Side-chain changes in a minibinder against a YcfA family protein

The target is a YcfA family protein from Enterobacterales.

Target sequence: MIFYKLIPLKYREVVRALANLGFEMKPKKGTSHEQWIKKEDGHKWVVTVDKSHAPFSRDLIKSMAKQAGMSAKRFHSLCKGTISCDEVLADGLSRD

Starting binder sequence: NPLSFETEEEMEKYVIKEYFKMNKKITDILDKLIAEGKIKTTAEYLKGLDELEKIYLPAFMKIVIKAIKAYEKEQKKLANQ

Folding the sequences together gives this model.
């Protein structure tokens, strides 16, 4: 587990998790920021990913998790693969 | 100078800095491919990311293993003082 603790969330871990949740990447013009967008039942979720700041710090993980409609702990676990995308989708995304 | 870490924190910072270098190489290549029109979709982007990680990750893992061994060697040396 020491290797797991050495590396915060990697860019690949985040963007793969977002894609598995159904988000689509939209590059933002003139910046390293990119938007991952999901539209569902009249709702729009937008996660801003700044690939120049990977590996992502705790504060960035909290921000992205909130934008993705889940807790920081759940988002981190999903990105690391310790919980499945099916578990997250079964619970539903939440703005609260 | 030989690789050496007195604390776990020094080793962690070194590994994170090396990961950042690898990630920057990968994302710079992907950005160039997008600009050239060779990547147009999310699926193509993720495929490119996966392929590039297969190329660069093994070398990075060797760096991580070397860093861990250097830290453990220094800890054993300090314990013998």
């Amino acid at each position: 587990m020491i290797f797991y603790k050495l590396i915060p969330l990697k860019y690949r871990e985040v963007v793969r998790a977002l894609a598995n949740l159904g988000f689509e990447m939209k590059p933002k013009k003139g910046t390293s920021h990119e938007q991952w967008i999901k539209k569902e039942d009249g709702h729009k979720w937008v996660v801003t990913v700044d690939k120049s700041h990977a590996p992502f710090s705790r504060d960035l993980i909290k921000s992205m998790a909130k934008q993705a409609g889940m807790s920081a702990k759940r988002f981190h676990s999903l990105c690391k693969g310790t919980i499945s995308c099916d578990e997250v989708l079964a619970d539903g995304l939440s703005r609260d | 100078n030989p690789l050496s870490f007195e604390t776990e924190e020094e080793m962690e910072k070194y590994v994170i800095k090396e990961y950042f270098k690898m990630n920057k190489k990968i994302t710079d290549i992907l950005d160039k491919l997008i600009a050239e029109g060779k990547i147009k979709t999310t699926a193509e982007y993720l495929k490119g990311l996966d392929e590039l990680e297969k190329i660069y990750l093994p070398a990075f893992m060797k760096i991580v293993i070397k860093a861990i061994k250097a830290y453990e060697k220094e800890q054993k040396k300090l314990a013998n003082q």

All structures and binding outcomes here are computed predictions, not measurements.

1. The first candidate carries M11L in binder helix 1. The starting design, its parent, has no reliable pose, so M11's contacts are unknown. According to the model, M11L increases binding, and this candidate becomes the parent. Leucine makes no consistent target contact here, so the contacts do not explain the gain.

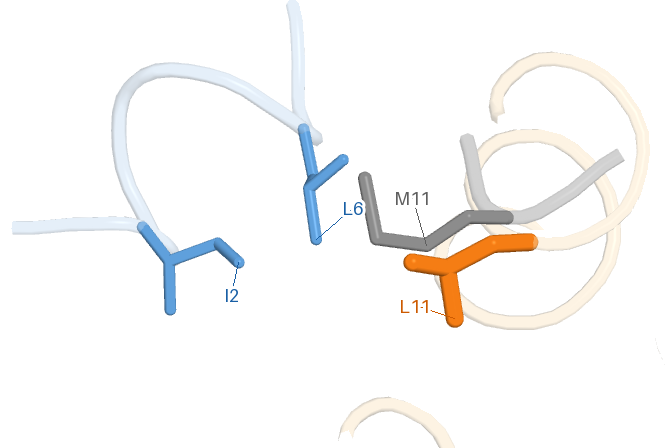
Binder mutation M11L near target I2 and L6, with the old side chain gray, the new one orange and target residues blue. The close-ups each come from a single predicted structure, whose polar contacts are dashed; the description keeps to bonds found in a majority of the models.

2. N23H replaces a helix 1 asparagine that hydrogen-bonds to the backbone of target K51. Against the parent, it is predicted to make a far poorer binder. No dependable pose emerges, perhaps because the ring fits badly where a small amide sat.

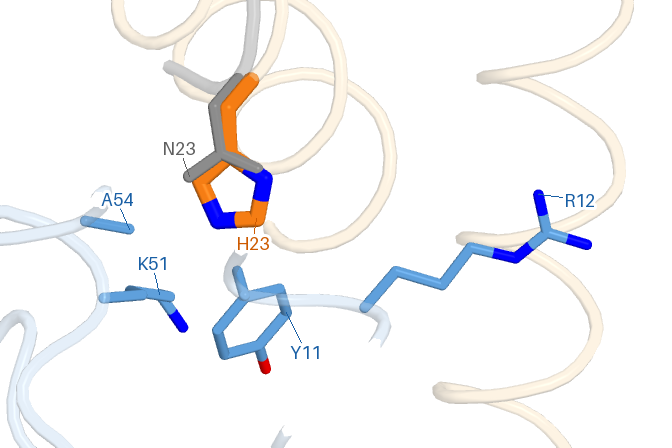
N23H overlaid on the parent's pose, with target Y11, R12, K51 and A54.

3. Y45K changes a helix 2 tyrosine that hydrogen-bonds to target Y11 and rests against Y11 and M25. The predicted result is a large loss of binding. The binder cannot be placed reliably, and a flexible, charged lysine is probably a poor substitute for the ring and its hydroxyl.

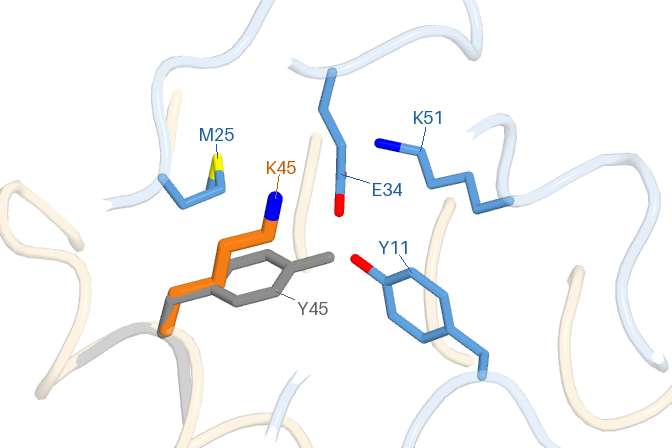
Y45K overlaid on the parent's pose, with target Y11, M25, E34 and K51.

4. D31S removes the helix 1 carboxylate that forms a salt bridge with target K51. Modelled affinity is greatly diminished versus the parent. The pose becomes uncertain, plausibly because a short, neutral serine cannot supply the charge pairing.

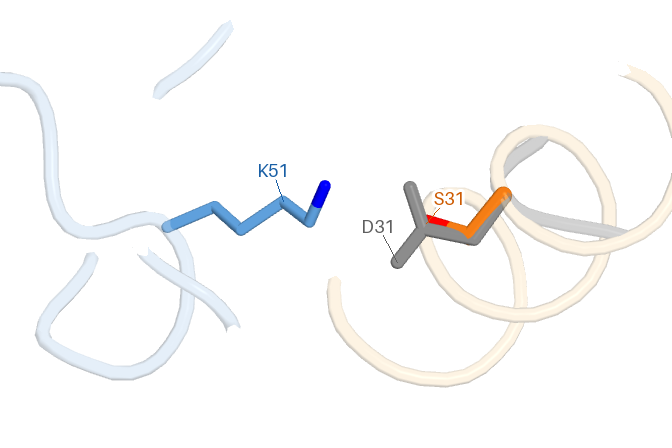
D31S overlaid on the parent's pose, with target K51.

5. Y45F takes only the hydroxyl from the binder tyrosine that contacts target Y11 and M25. With this mutation, binding is expected to go down sharply. No convincing pose is found. Since the ring remains, the hydrogen bond to target Y11 looks important in its own right.

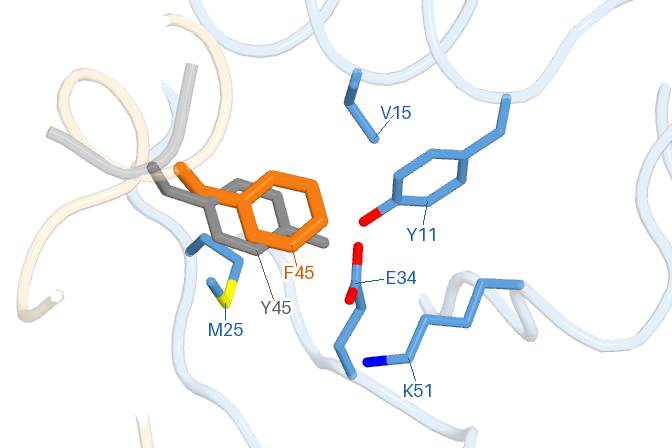
Y45F overlaid on the parent's pose, with target Y11, V15 and M25.

6. E12Q turns a helix 1 glutamate lying against target L6 into its neutral amide. In the model, this greatly increases binding, and the mutation is carried forward. Glutamine keeps the contact and adds a hydrogen bond to the backbone of target L6. That bond may help, though removing the negative charge could matter more.

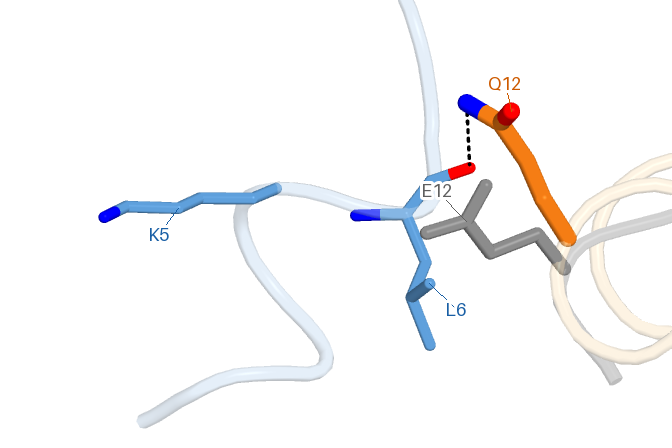
E12Q with target K5 and L6.

7. Y19F alters a helix 1 tyrosine that sits against target I7, K10, A54 and P55 and hydrogen-bonds to the backbone of target Y11. The candidate is predicted to bind far more weakly than the parent. Phenylalanine loses the bond and the A54 contact, while binder E53 and I68 lose touch with target R12 and F3, respectively. The hydroxyl probably anchors the ring and helps seat the whole binder.

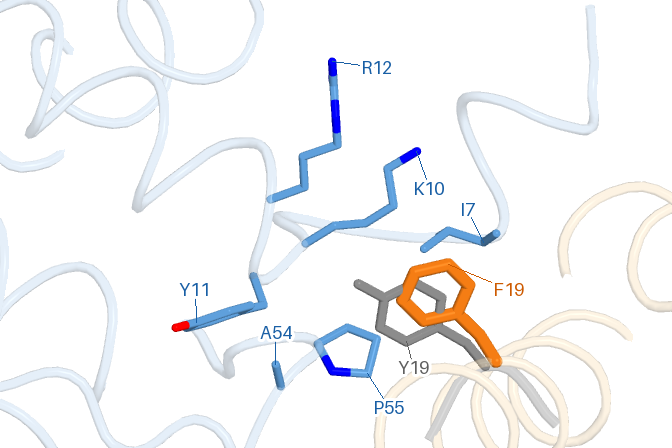
Y19F with target I7, K10, Y11, R12, A54 and P55.

8. F60M replaces a helix 2 phenylalanine that touches target I7. The prediction is essentially no change in binding, so the parent stays. Methionine finds no lasting partner, and binder N23 loses its hydrogen bond to target K51. Neither contact appears indispensable here.

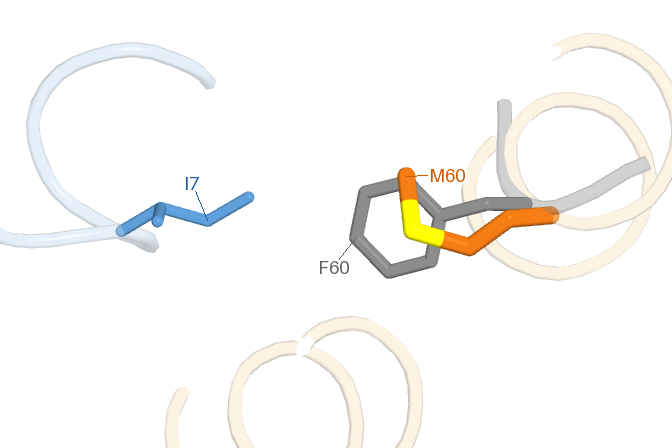
F60M with target I7.

9. T42K changes a helix 2 threonine that nestles against target E24 and W36 and hydrogen-bonds to target E24 and the M25 backbone. Computed affinity falls far below the parent's. Lysine makes no stable contact, and the binder shifts. Binder E8 gains a salt bridge to target R58, and binder Y19 and F20 reach target P8 and P55, but binder Q12, V15 and I16 lose their packing with target L6, I7 and P8. The threonine's site probably cannot accommodate a long side chain.

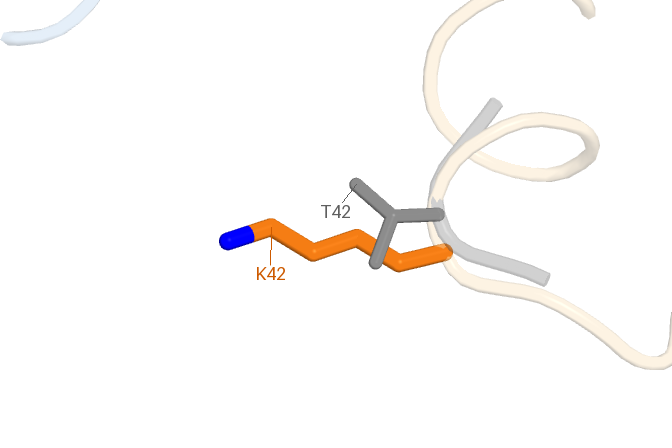
T42K with the parent overlaid on the candidate's pose, and no target residue near enough to draw.

10. F20R replaces a helix 1 phenylalanine that leans on target S52. With this mutation, binding is expected to go up, and the candidate becomes the parent. Arginine hydrogen-bonds to the backbone of target A54, suggesting that a long polar donor suits this spot better than a hydrophobic ring.

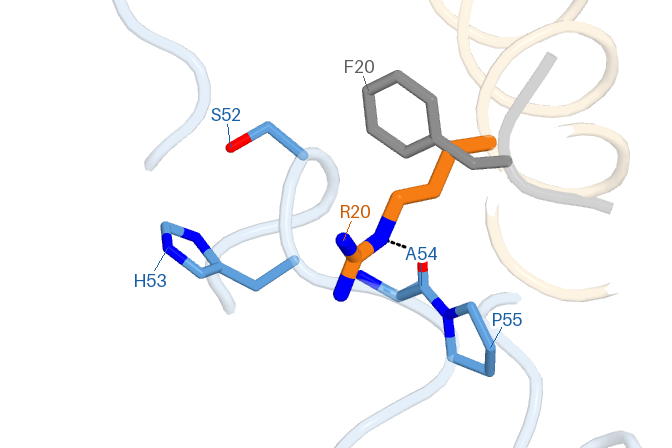
F20R with target S52, H53, A54 and P55.

11. T42R returns to the binder threonine that contacts target E24 and W36 and bonds to the backbone of target M25. According to the model, it strongly decreases binding. There is no trustworthy pose. As with lysine, a long cationic side chain seems not to fit, despite the nearby acidic target E24.

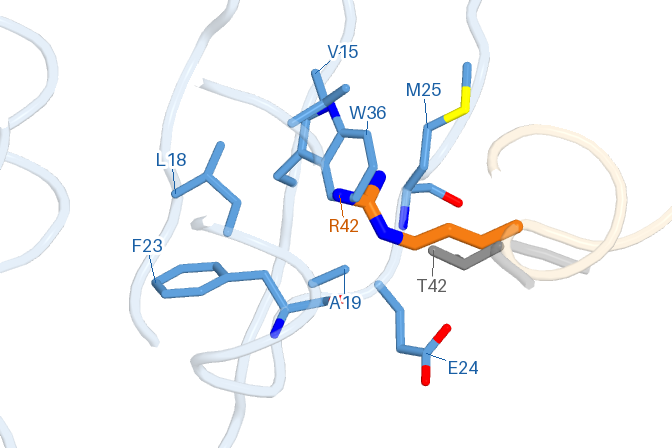
T42R overlaid on the parent's pose, with target F23, E24, M25 and W36.

12. L11I exchanges the binder leucine, which in the current parent touches target L6, for its isomer. Binding is predicted to be about unchanged, and leucine stays. Isoleucine makes the same contact, so the position of the branch seems to matter little.

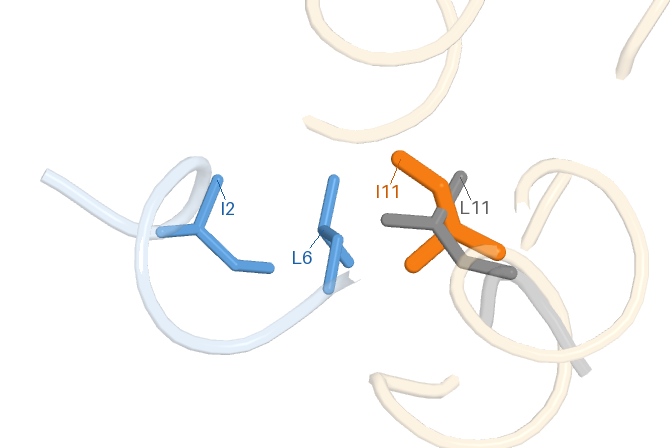
L11I with target I2 and L6.

13. L46Y enlarges a helix 2 leucine that lies against target V15 and R16. The computed outcome is a large loss of binding. The model cannot settle on a pose, possibly because the rigid ring crowds a surface that leucine fits closely.

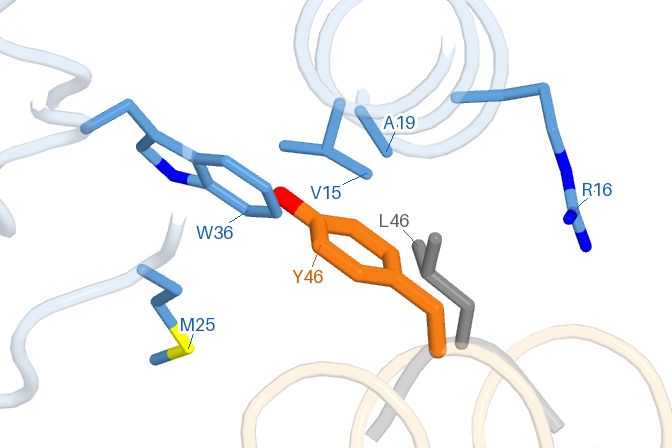
L46Y overlaid on the parent's pose, with target V15, R16, A19, M25 and W36.

14. Q12W replaces the binder glutamine that touches target L6 and hydrogen-bonds to the backbone of target K5 and L6. Predicted affinity is roughly retained, and the parent stays. Tryptophan spreads over target L6, I7 and P8 without those bonds. Binder V15 gains target F3, while binder L11, V15 and I68 lose target L6. The new packing may offset what is lost.

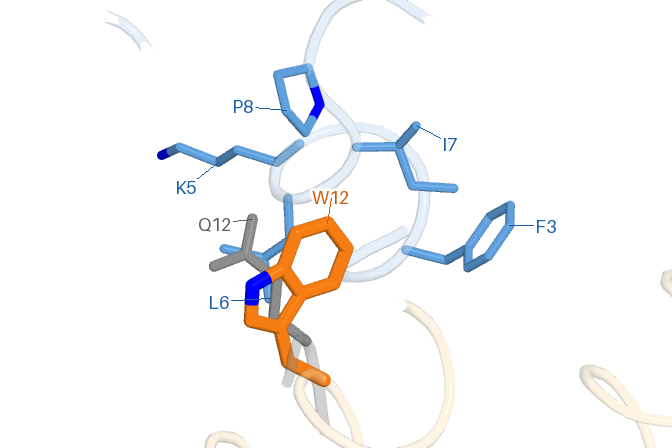
Q12W with target F3, K5, L6, I7 and P8.

15. F60M comes up again, now in a parent carrying R20, where binder F60 still touches target I7. Binding is expected to stay about flat, and the mutation is not kept. Methionine contacts target F3, and binder Y19 picks up target I7. This hydrophobic patch appears to allow more than one packing arrangement.

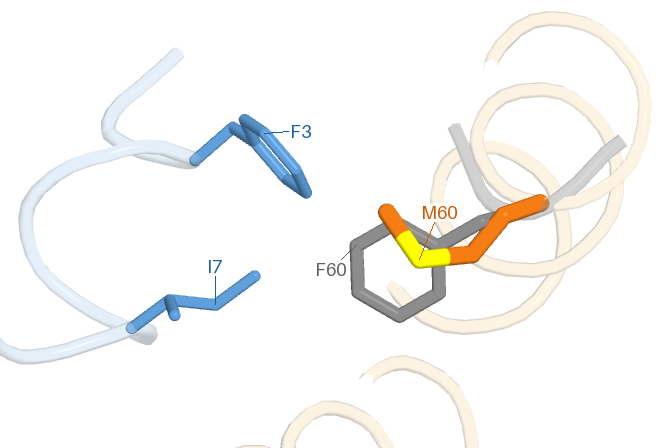
F60M with target F3 and I7.

16. N23D puts a carboxylate in place of the binder amide that bonds to the backbone of target K51. In the model, binding decreases steeply. Aspartate only grazes target Y11, K51 and A54. Binder Y19 loses its bond to target Y11 and its contact with A54, and binder I34 leaves target P27. Candidate 8 tolerates losing the N23 bond, so the likelier problem at this position is added charge or, for histidine, bulk.

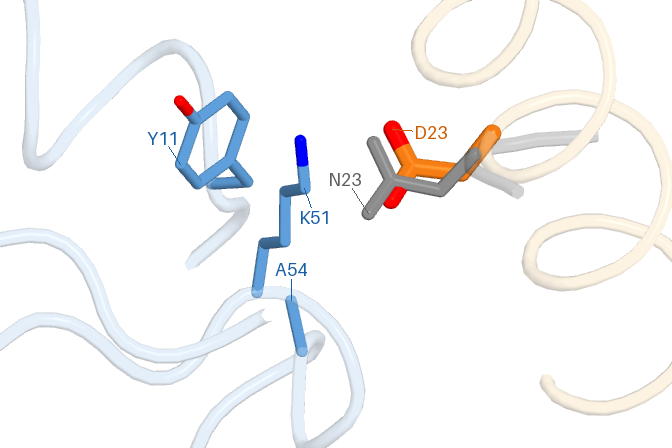
N23D with target Y11, K51 and A54.

17. Q12R introduces a positive charge where the binder glutamine bonds to the backbone of target K5 and L6. The candidate is predicted to bind about as well as the parent, which stays. Arginine merely brushes those residues. Since glutamine, tryptophan and arginine fare alike, the gain from E12Q probably comes mainly from removing the acid.

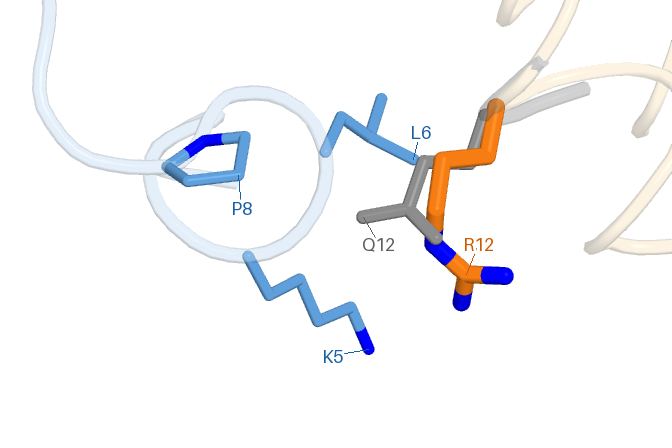
Q12R with target K5, L6 and P8.

18. D50E lengthens a helix 2 aspartate that forms salt bridges with target R12 and R16. The prediction is no appreciable change in binding, and aspartate stays. Glutamate pairs only with target R12, which suggests that one bridge is enough here.

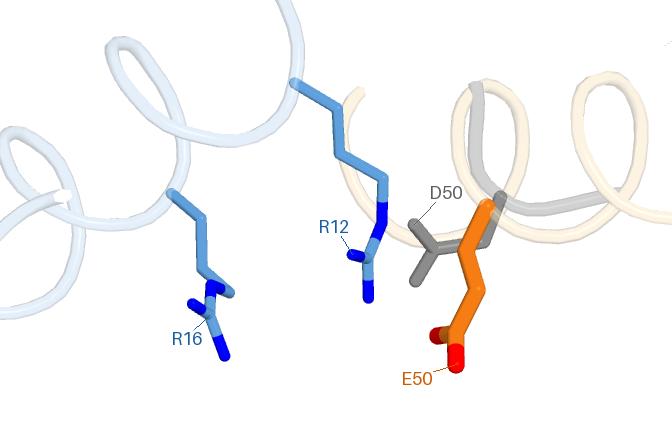
D50E with target R12 and R16.

The best design overall is candidate 10, which carries M11L, E12Q and F20R. It has a confidently modelled interface and is predicted to bind far better than the start.

Final binder sequence: NPLSFETEEELQKYVIKEYRKMNKKITDILDKLIAEGKIKTTAEYLKGLDELEKIYLPAFMKIVIKAIKAYEKEQKKLANQ

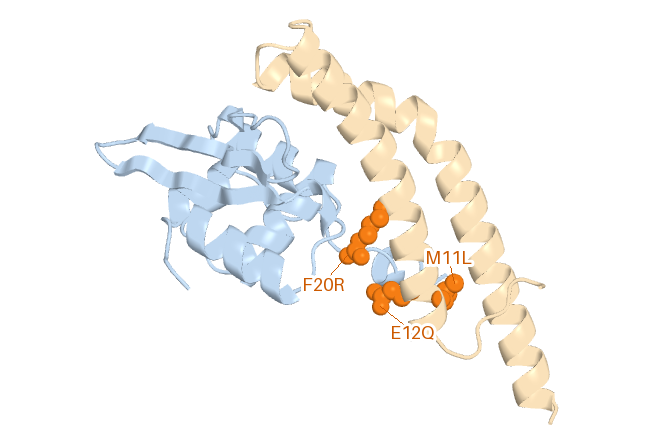
The whole final complex, with the target pale blue, the binder pale orange and side chains that differ from the start as orange spheres.

The predictions favor a binder with closely fitted polar groups on both helices. On helix 1, these are tyrosine 19 bonding to the target Y11 backbone, a small neutral amide at 23, and an acid at 31 pairing with target K51. On helix 2, they are a compact threonine at 42 by target E24, M25 and W36, and tyrosine 45 bonding to target Y11. Beside them, binder leucine 46 fits against target V15 and R16.

The predictions also prefer arginine to phenylalanine at binder position 20, a branched hydrophobic residue at 11, and a non-acidic residue at 12. Position 50 accepts either acid, and 60 accepts phenylalanine or methionine. The choices to avoid are removing the hydroxyl at 19 or 45, lysine at 45, serine at 31, histidine or aspartate at 23, long cationic side chains at 42, a bulky tyrosine at 46, and glutamate at 12.